Side-chain substitutions in a minibinder against a heavy-metal-associated domain

The target is a heavy-metal-associated domain-containing protein from an Acidobacteriota bacterium.

Target sequence: MSEQIHLTVTGMTCGGCERAVARALQRLDGVTAVQASHEAERVDVTREGDVPDRATIVAAIETLGYVVPAHTDAG

Starting binder sequence: SLEAELESLARKMREILRTKPKEEARRELEELYADSVDYVLDMEVSEEERREAARRMKGFMDEAEAILAAQ

Co-folded model of the target and the binder:
């Protein structure tokens, strides 16, 4: 069964930003679909199995320079 | 190299802006940007270099959109 992981993502300003995020995430093993909307500030990732986890998805998005505002107090 | 890719991207974006109608230019710029990001993610570079390249490419795309808006 596929599962969806839902993220709030800010900093995407255009359709190109949506496409870049979608492509970056689709290259991760286990990802079968990605929907990105800059208007809704949302990225939904569909996976088939136990990978990738949320942290991996967040890292890929942050590498592109976008913001996932799920706050983490890391110091 | 990474610098060569960044320079190539900037040149291609400027050529699209100079030669294409606004609607077509936006579509092509968005696709070019996404392709370039994908290529950089596959490159054998450090994570710091990859983040820097991504930041620069986003800056190029933002600049291109501003140029389109001024037209």
């Amino acid at each position: 069964m596929s599962e969806q992981i839902h993220l709030t993502v800010t900093g995407m300003t255009c359709g190109g930003c949506e496409r870049a995020v979608a492509r970056a995430l689709q290259r991760l093993d286990g990802v079968t679909a990605v929907q990105a909307s800059h208007e809704a500030e949302r990225v939904d990732v569909t996976r088939e199995g136990d990978v990738p986890d949320r942290a991996t998805i967040v890292a890929a998005i942050e590498t592109l320079g976008y913001v996932v505002p799920a706050h983490t107090d890391a110091g | 190299s990474l610098e060569a890719e960044l320079e190539s991207l900037a040149r291609k974006m400027r050529e699209i802006l100079r030669t294409k109608p606004k609607e077509e230019a936006r579509r092509e710029l968005e696709e070019l940007y996404a392709d370039s990001v994908d290529y950089v993610l596959d490159m054998e570079v450090s994570e710091e270099e990859r983040r820097e390249a991504a930041r620069r490419m986003k800056g190029f795309m933002d600049e291109a959109e501003a140029i389109l808006a001024a037209q």

Every structure and binding outcome described here is a computational prediction, not a measurement.

The first candidate makes the binder substitutions E31D and D42E. E31 grazes target R19 and R23, while D42 forms a salt bridge with target R27. Its predicted binding matches that of the starting sequence, which remains the parent. D31 gains a bridge to R19, but binder E42 and D38 both lack the former bridges to R27, so gain and loss may cancel.

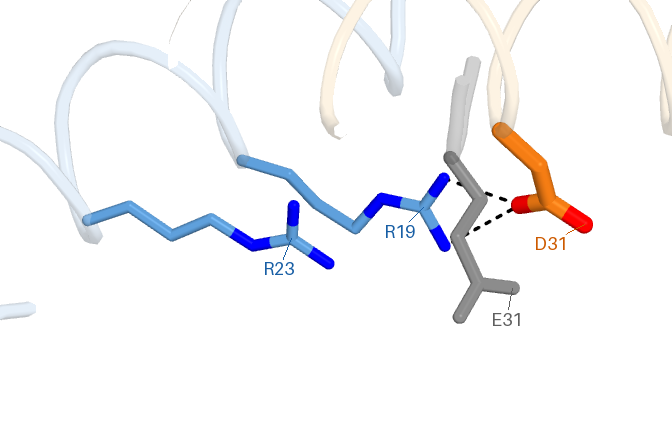
E31D beside target R19 and R23, with the old side chain gray, the new one orange and target residues blue. Here and below, any dashes link polar atoms that lie close in one sampled model; only those that persist from model to model count as bonds in the text.

The second candidate combines D35S, E47K and K58R. D35 pairs with target R23, E47 brushes target T63, and K58 rests against target Y66. Given these substitutions, the model expects essentially unaltered binding, and the parent stays. S35 hardly reaches R23, K47 has no lasting contact, and binder E30 loses its hydrogen bond to the backbone of target G15. R58 keeps Y66 and bonds to the backbone of target G65, perhaps compensating.

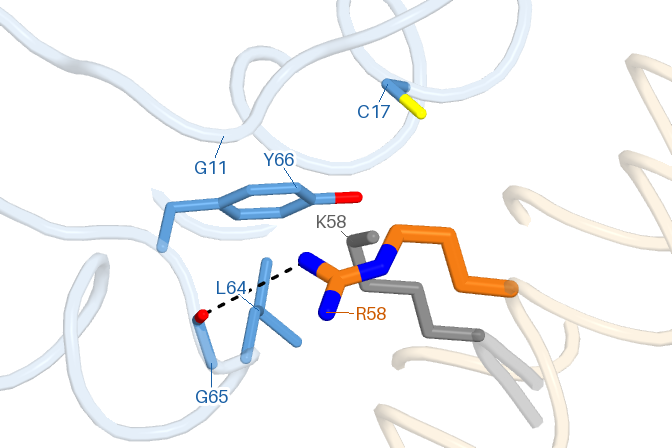
K58R with target G11, C17, L64, G65 and Y66.

Next come E30F, Y33R, D35T and R51F. E30 lies over target G15 and G16 and bridges to R19, while Y33 covers target G16 and A20 and hydrogen-bonds to Y66. D35 pairs with target R23, and R51 leans on target T63. Predicted affinity decreases, and the candidate is dropped. No reliable complex emerges, but trading a well-seated ring for an arginine near the target's own arginines is a plausible cost.

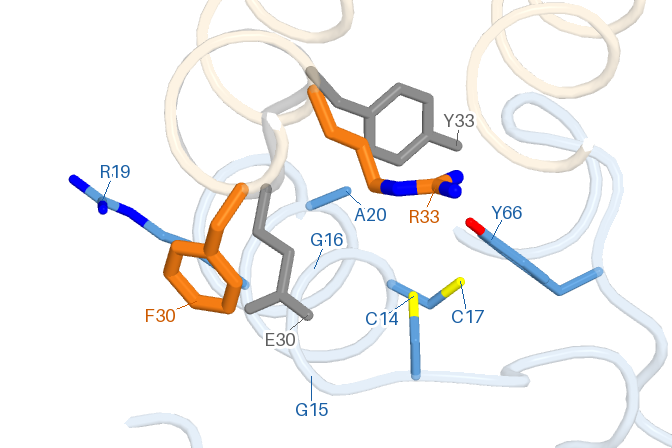
E30F and Y33R with target C14, G15, G16, C17, R19, A20 and Y66.

L41E and A54Q alter nonpolar contacts, L41 with target A24 and R27, and A54 with target L64. This binder is predicted to underperform the parent by a wide margin, and its placement is uncertain. Either substitution could be responsible, since one puts charge on a hydrophobic patch and the other adds polar bulk where a methyl group fits.

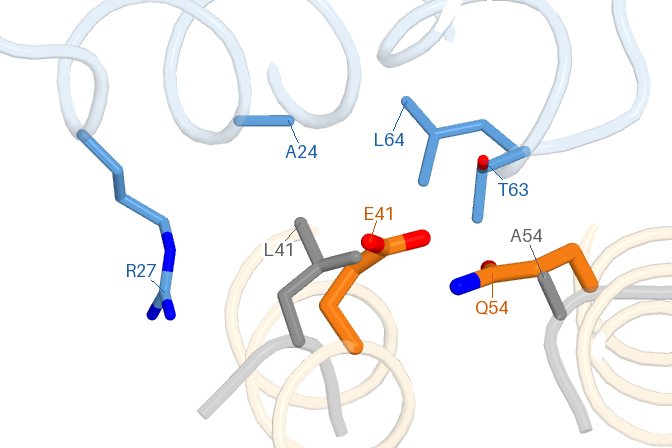
L41E and A54Q with target A24, R27, T63 and L64.

Another candidate carries D42E, R50D and R51Y. D42 bridges to target R27, and both binder arginines lie against target T63. The model expects diminished binding, so the parent is retained. No dependable pose is available. Since D42E was tolerated earlier, suspicion falls on the other substitutions, which remove positive charge and add an acid near target E62.

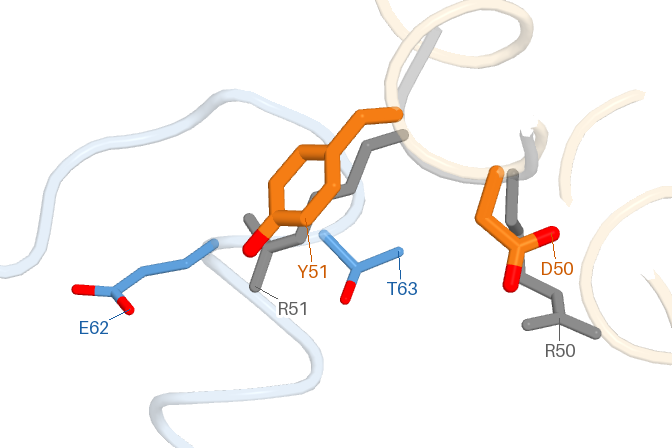
R51Y and R50D, laid onto the parent's pose, with target E62 and T63.

E30Y and D35E replace the acid that covers target G15 and G16 and pairs with R19, and the acid that pairs with target R23. Predicted affinity increases, and this becomes the parent sequence. Y30 spreads across target C14, G15, G16 and R19, E35 only skims R23, and binder V37 gains contact with target R23 and A24. Glycines leave the backbone exposed, and a flat ring covering it may be worth more than the lost salt bridges.

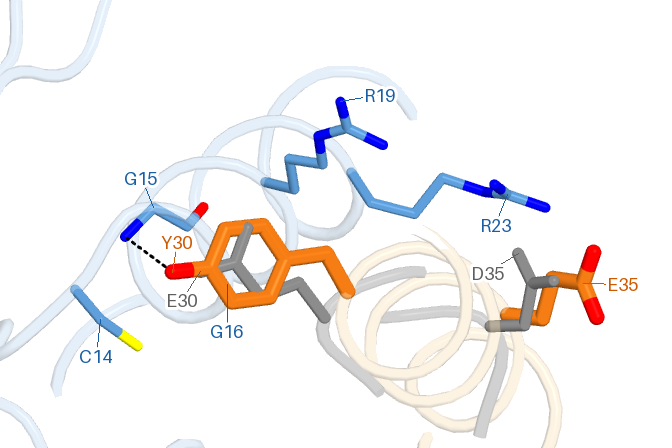
E30Y and D35E with target C14, G15, G16, R19 and R23.

The following candidate introduces R27E, D38E and V45I. Binder R27 and V45 have no persistent target contact, while D38 bridges to target R23 and R27. It is predicted to outbind the parent and replaces it. Binder E27 now pairs with target R19. E38 lies along target R23 and R27, bridging to the former, and binder E31 also bridges to R23, although V37 loses its recent contacts. I45 stays clear of the target. Better charge complementarity with the arginine-rich helix is the likely explanation.

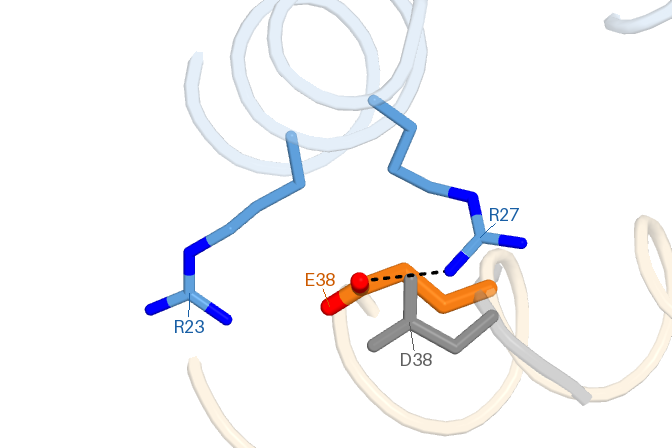
D38E with target R23 and R27.

K12R and E35R change binder residues that have no steady hold on the target in this parent. The model expects about the same binding, and neither is kept. R12 makes no contact and R35 only brushes target R23, suggesting that position 35 is peripheral enough to tolerate a charge reversal.

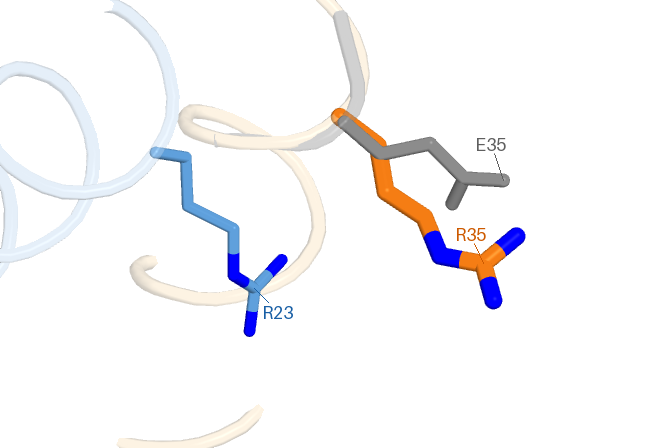
E35R with target R23.

Y30L, E31Y and E47L are tested together. Y30 covers target G15, G16 and R19, E31 bridges to target R19 and R23, and E47 grazes target T63. Predicted affinity falls sharply, and the candidate is discarded. The complex cannot be placed with confidence, but losing both the ring over the glycines and an acid serving the arginines probably contributes.

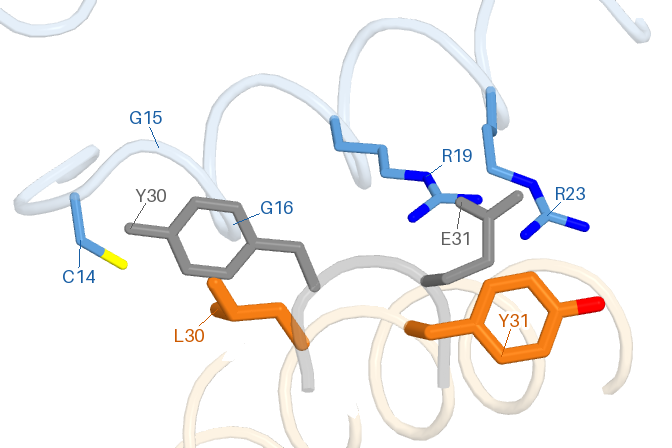
Y30L and E31Y with target C14, G15, G16, R19 and R23.

The next set is Y30E, E35D, E38D and D62E. Y30 covers the target glycines and R19, E35 is free, E38 lies on target R23 and R27, and D62 hydrogen-bonds to target T13. This binder is predicted to underperform the parent, which stays. D35 and D38 bridge to R23 and R27 respectively, but E30 touches only the glycines and E62 leaves T13. Binder E31 also loses its bridges, and V37 its contact with target L64. The new ion pairs apparently cannot repay these losses.

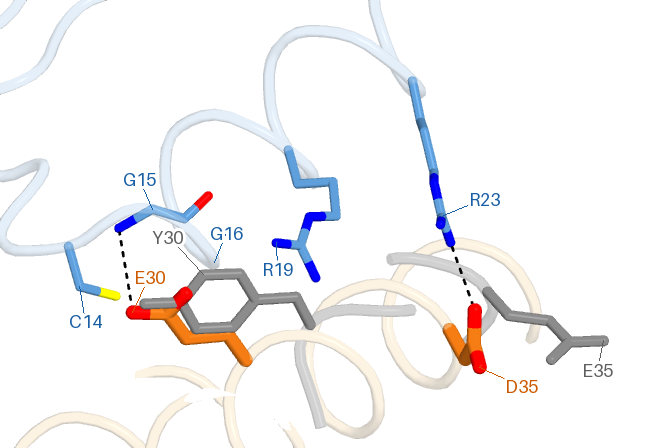
Y30E and E35D with target C14, G15, G16, R19 and R23.

A related candidate has K12R, Y30E, E38S and D62E. K12 is away from the target, Y30 covers its glycines, E38 pairs with its R23, and D62 bonds to its T13. The model expects diminished binding, and the parent is unchanged. E30 bridges to target R19 and binder L41 reaches target L64, but S38 and E62 scarcely touch their partners. The result again fits a preference for Y30, though positions 38 and 62 may share the cost.

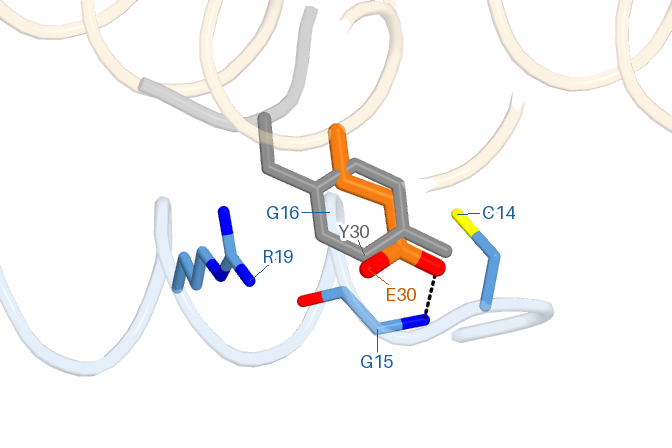
Y30E with target C14, G15, G16 and R19.

K12R is then paired with D42N, which neutralizes the acid bridging to target R27. As a result, predicted affinity decreases, and the pair is set aside. Neither new residue holds the target, although binder L41 gains contact with target L64. The unreplaced salt bridge is the likeliest cause in this setting.

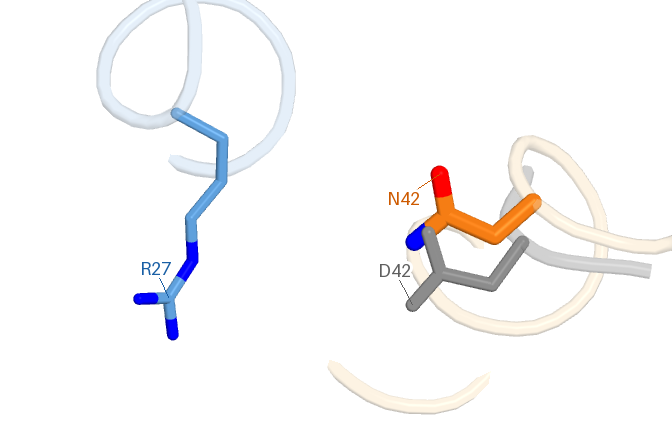
D42N with target R27.

E3R, E35R, R50V and A64S follow. Of the original binder residues, only R50 has a steady contact, with target T63. The candidate is predicted to outbind the parent and succeeds it. V50 preserves that contact with a compact nonpolar group, R35 grazes target R23, and R3 and S64 remain off the interface. Binder Y30 gains target C14 but loses R19, E47 hydrogen-bonds to T63, and E38 leaves target R27. These mixed shifts do not single out a cause.

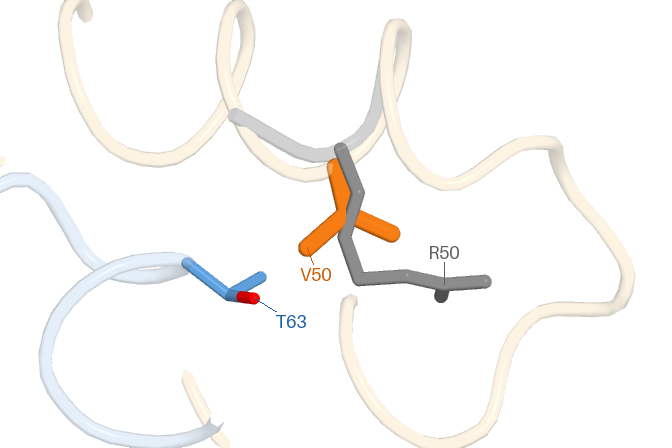
R50V with target T63.

K12R and D42N are applied again to the new parent, where K12 is still free and D42 still bridges to target R27. This time the model expects improved binding, and both are carried forward. N42 now hydrogen-bonds to R27, binder Y30 regains target R19, and L41 meets target L64. The amide seems useful only when the surrounding sequence lets it reach the arginine, so the same substitutions can have opposite effects in different parents.

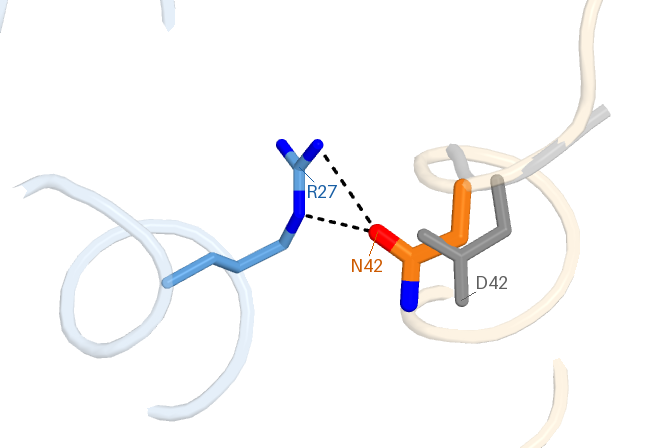
D42N with target R27.

E38A and E47S shorten an acid that bridges to target R23 and another that lightly touches target T63. Predicted affinity drops steeply, and the parent is kept. A38 still touches R23 but cannot pair with its charge, and S47 loses T63. Binder Y30 also leaves target R19, and L41 gives up its packing and backbone hydrogen bond with target R27. E38 may therefore help seat the whole helix, though it is not changed alone.

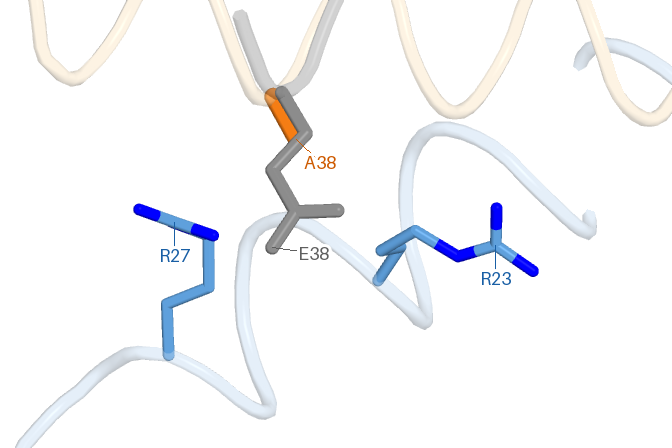
E38A with target R23 and R27.

In the candidate with R35D and R51K, the outgoing R35 lies against target R23 despite their like charges, and R51 rests on target T63. This binder is predicted to underperform the parent and is not adopted. D35 forms a salt bridge with R23 and K51 keeps T63, while binder Y30 loses target C14. The contacts explain little, but an added salt bridge evidently does not ensure a better prediction.

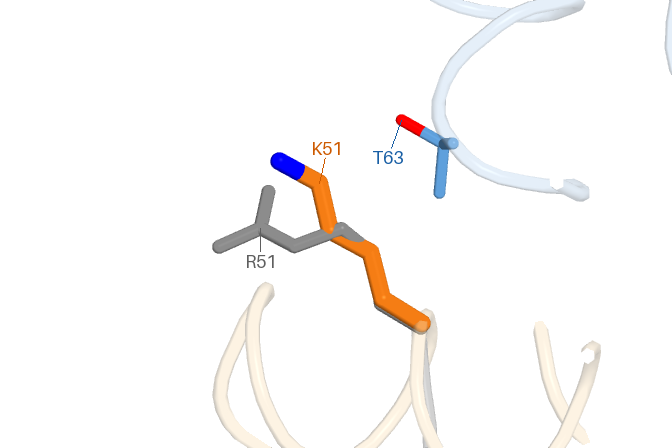
R51K with target T63.

A34V, N42D, K58R and D62M span both contacting helices. A34 sits against target R19 and R23, N42 bonds to target R27, K58 rests on target Y66, and D62 bonds to target T13. The model expects diminished binding, leaving the parent in place. V34 adds target A20, D42 bridges to R27, and R58 bonds to the backbone of target G11, but M62 only brushes T13. Binder V37 loses target A20 and L64, and Y30 loses C14, so the bulkier valine may be disturbing its neighbors' fit.

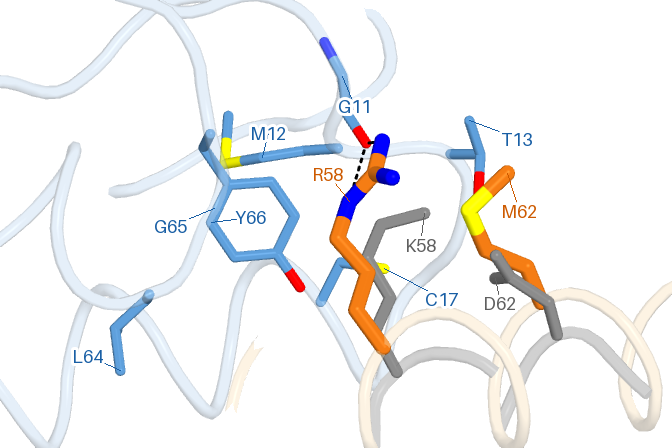
K58R and D62M with target G11, M12, T13, C17, L64, G65 and Y66.

E27Q, E31L and E38F replace binder acids that bridge to target R19 (E27 and E31) and R23 (E31 and E38). Predicted affinity decreases greatly, and the candidate is rejected. No trustworthy pose remains, plausibly because these arginines are left without their countercharges.

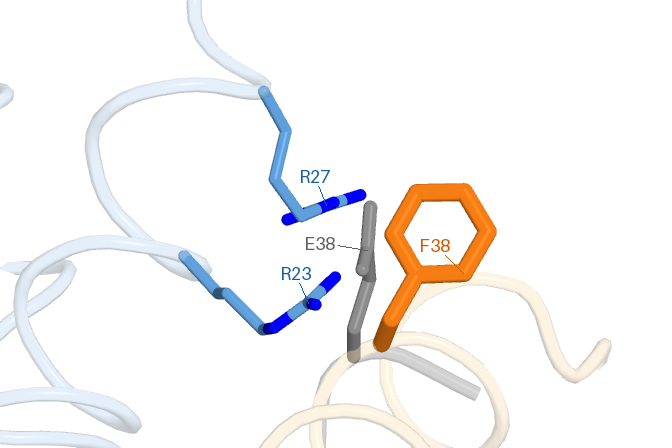
E38F, laid onto the parent's pose, with target R23 and R27.

E47Q, R51K and K58Q change binder residues that respectively graze target T63, rest on T63 and rest on target Y66. The binder is predicted to underperform the parent, which is retained. Q47 and Q58 hydrogen-bond to T63 and Y66, and K51 keeps its contact, so the cause is not obvious. R51K appeared in an earlier decline too, hinting that arginine suits this position.

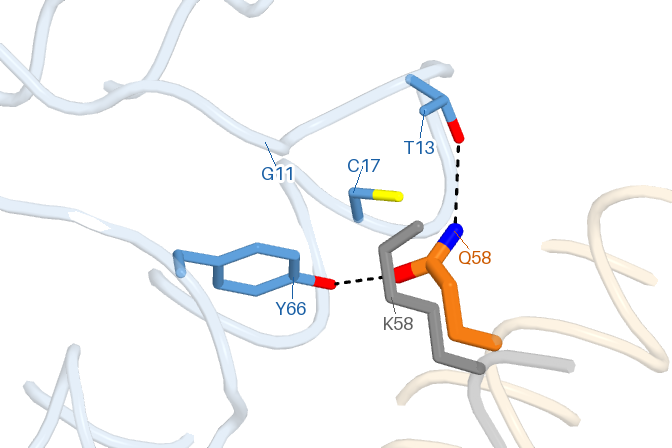
K58Q with target G11, T13, C17 and Y66.

The best design is thus the parent established by the second test of K12R and D42N. It carries E3R, K12R, R27E, E30Y, D35R, D38E, D42N, V45I, R50V and A64S, and is predicted to bind far better than the starting sequence, with a confidently modelled interface.

Final binder sequence: SLRAELESLARRMREILRTKPKEEAREELYELYARSVEYVLNMEISEEEVREAARRMKGFMDESEAILAAQ

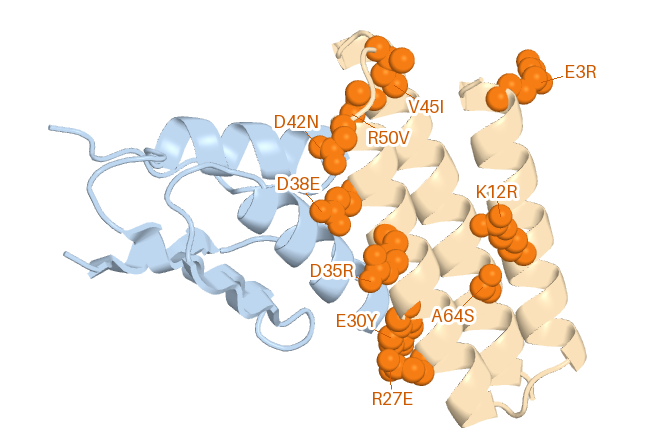
The final complex, with the target pale blue, the binder pale orange and side chains that differ from the start as orange spheres.

The predictions favor a second binder helix that offers glutamates at 27, 31 and 38 to target R19 and R23, with tyrosines at 30 and 33 over the surface around target G15 and G16. They favor a small A34 and nonpolar V37 and L41 against the target helix and L64. Position 42 is best served by a polar group that reaches target R27, which in the final setting is asparagine. On the third helix, the preferred design places V50 and R51 on target T63, A54 on L64, K58 on Y66 and E65 on C14, with D62 hydrogen-bonding to T13.

Although most substitutions were tested in groups, the predictions argue against stripping the acids that face the arginines, replacing either tyrosine, or putting polar bulk at binder positions 41 and 54. They also discourage adding a salt bridge, as at position 35, without checking that the surrounding packing survives.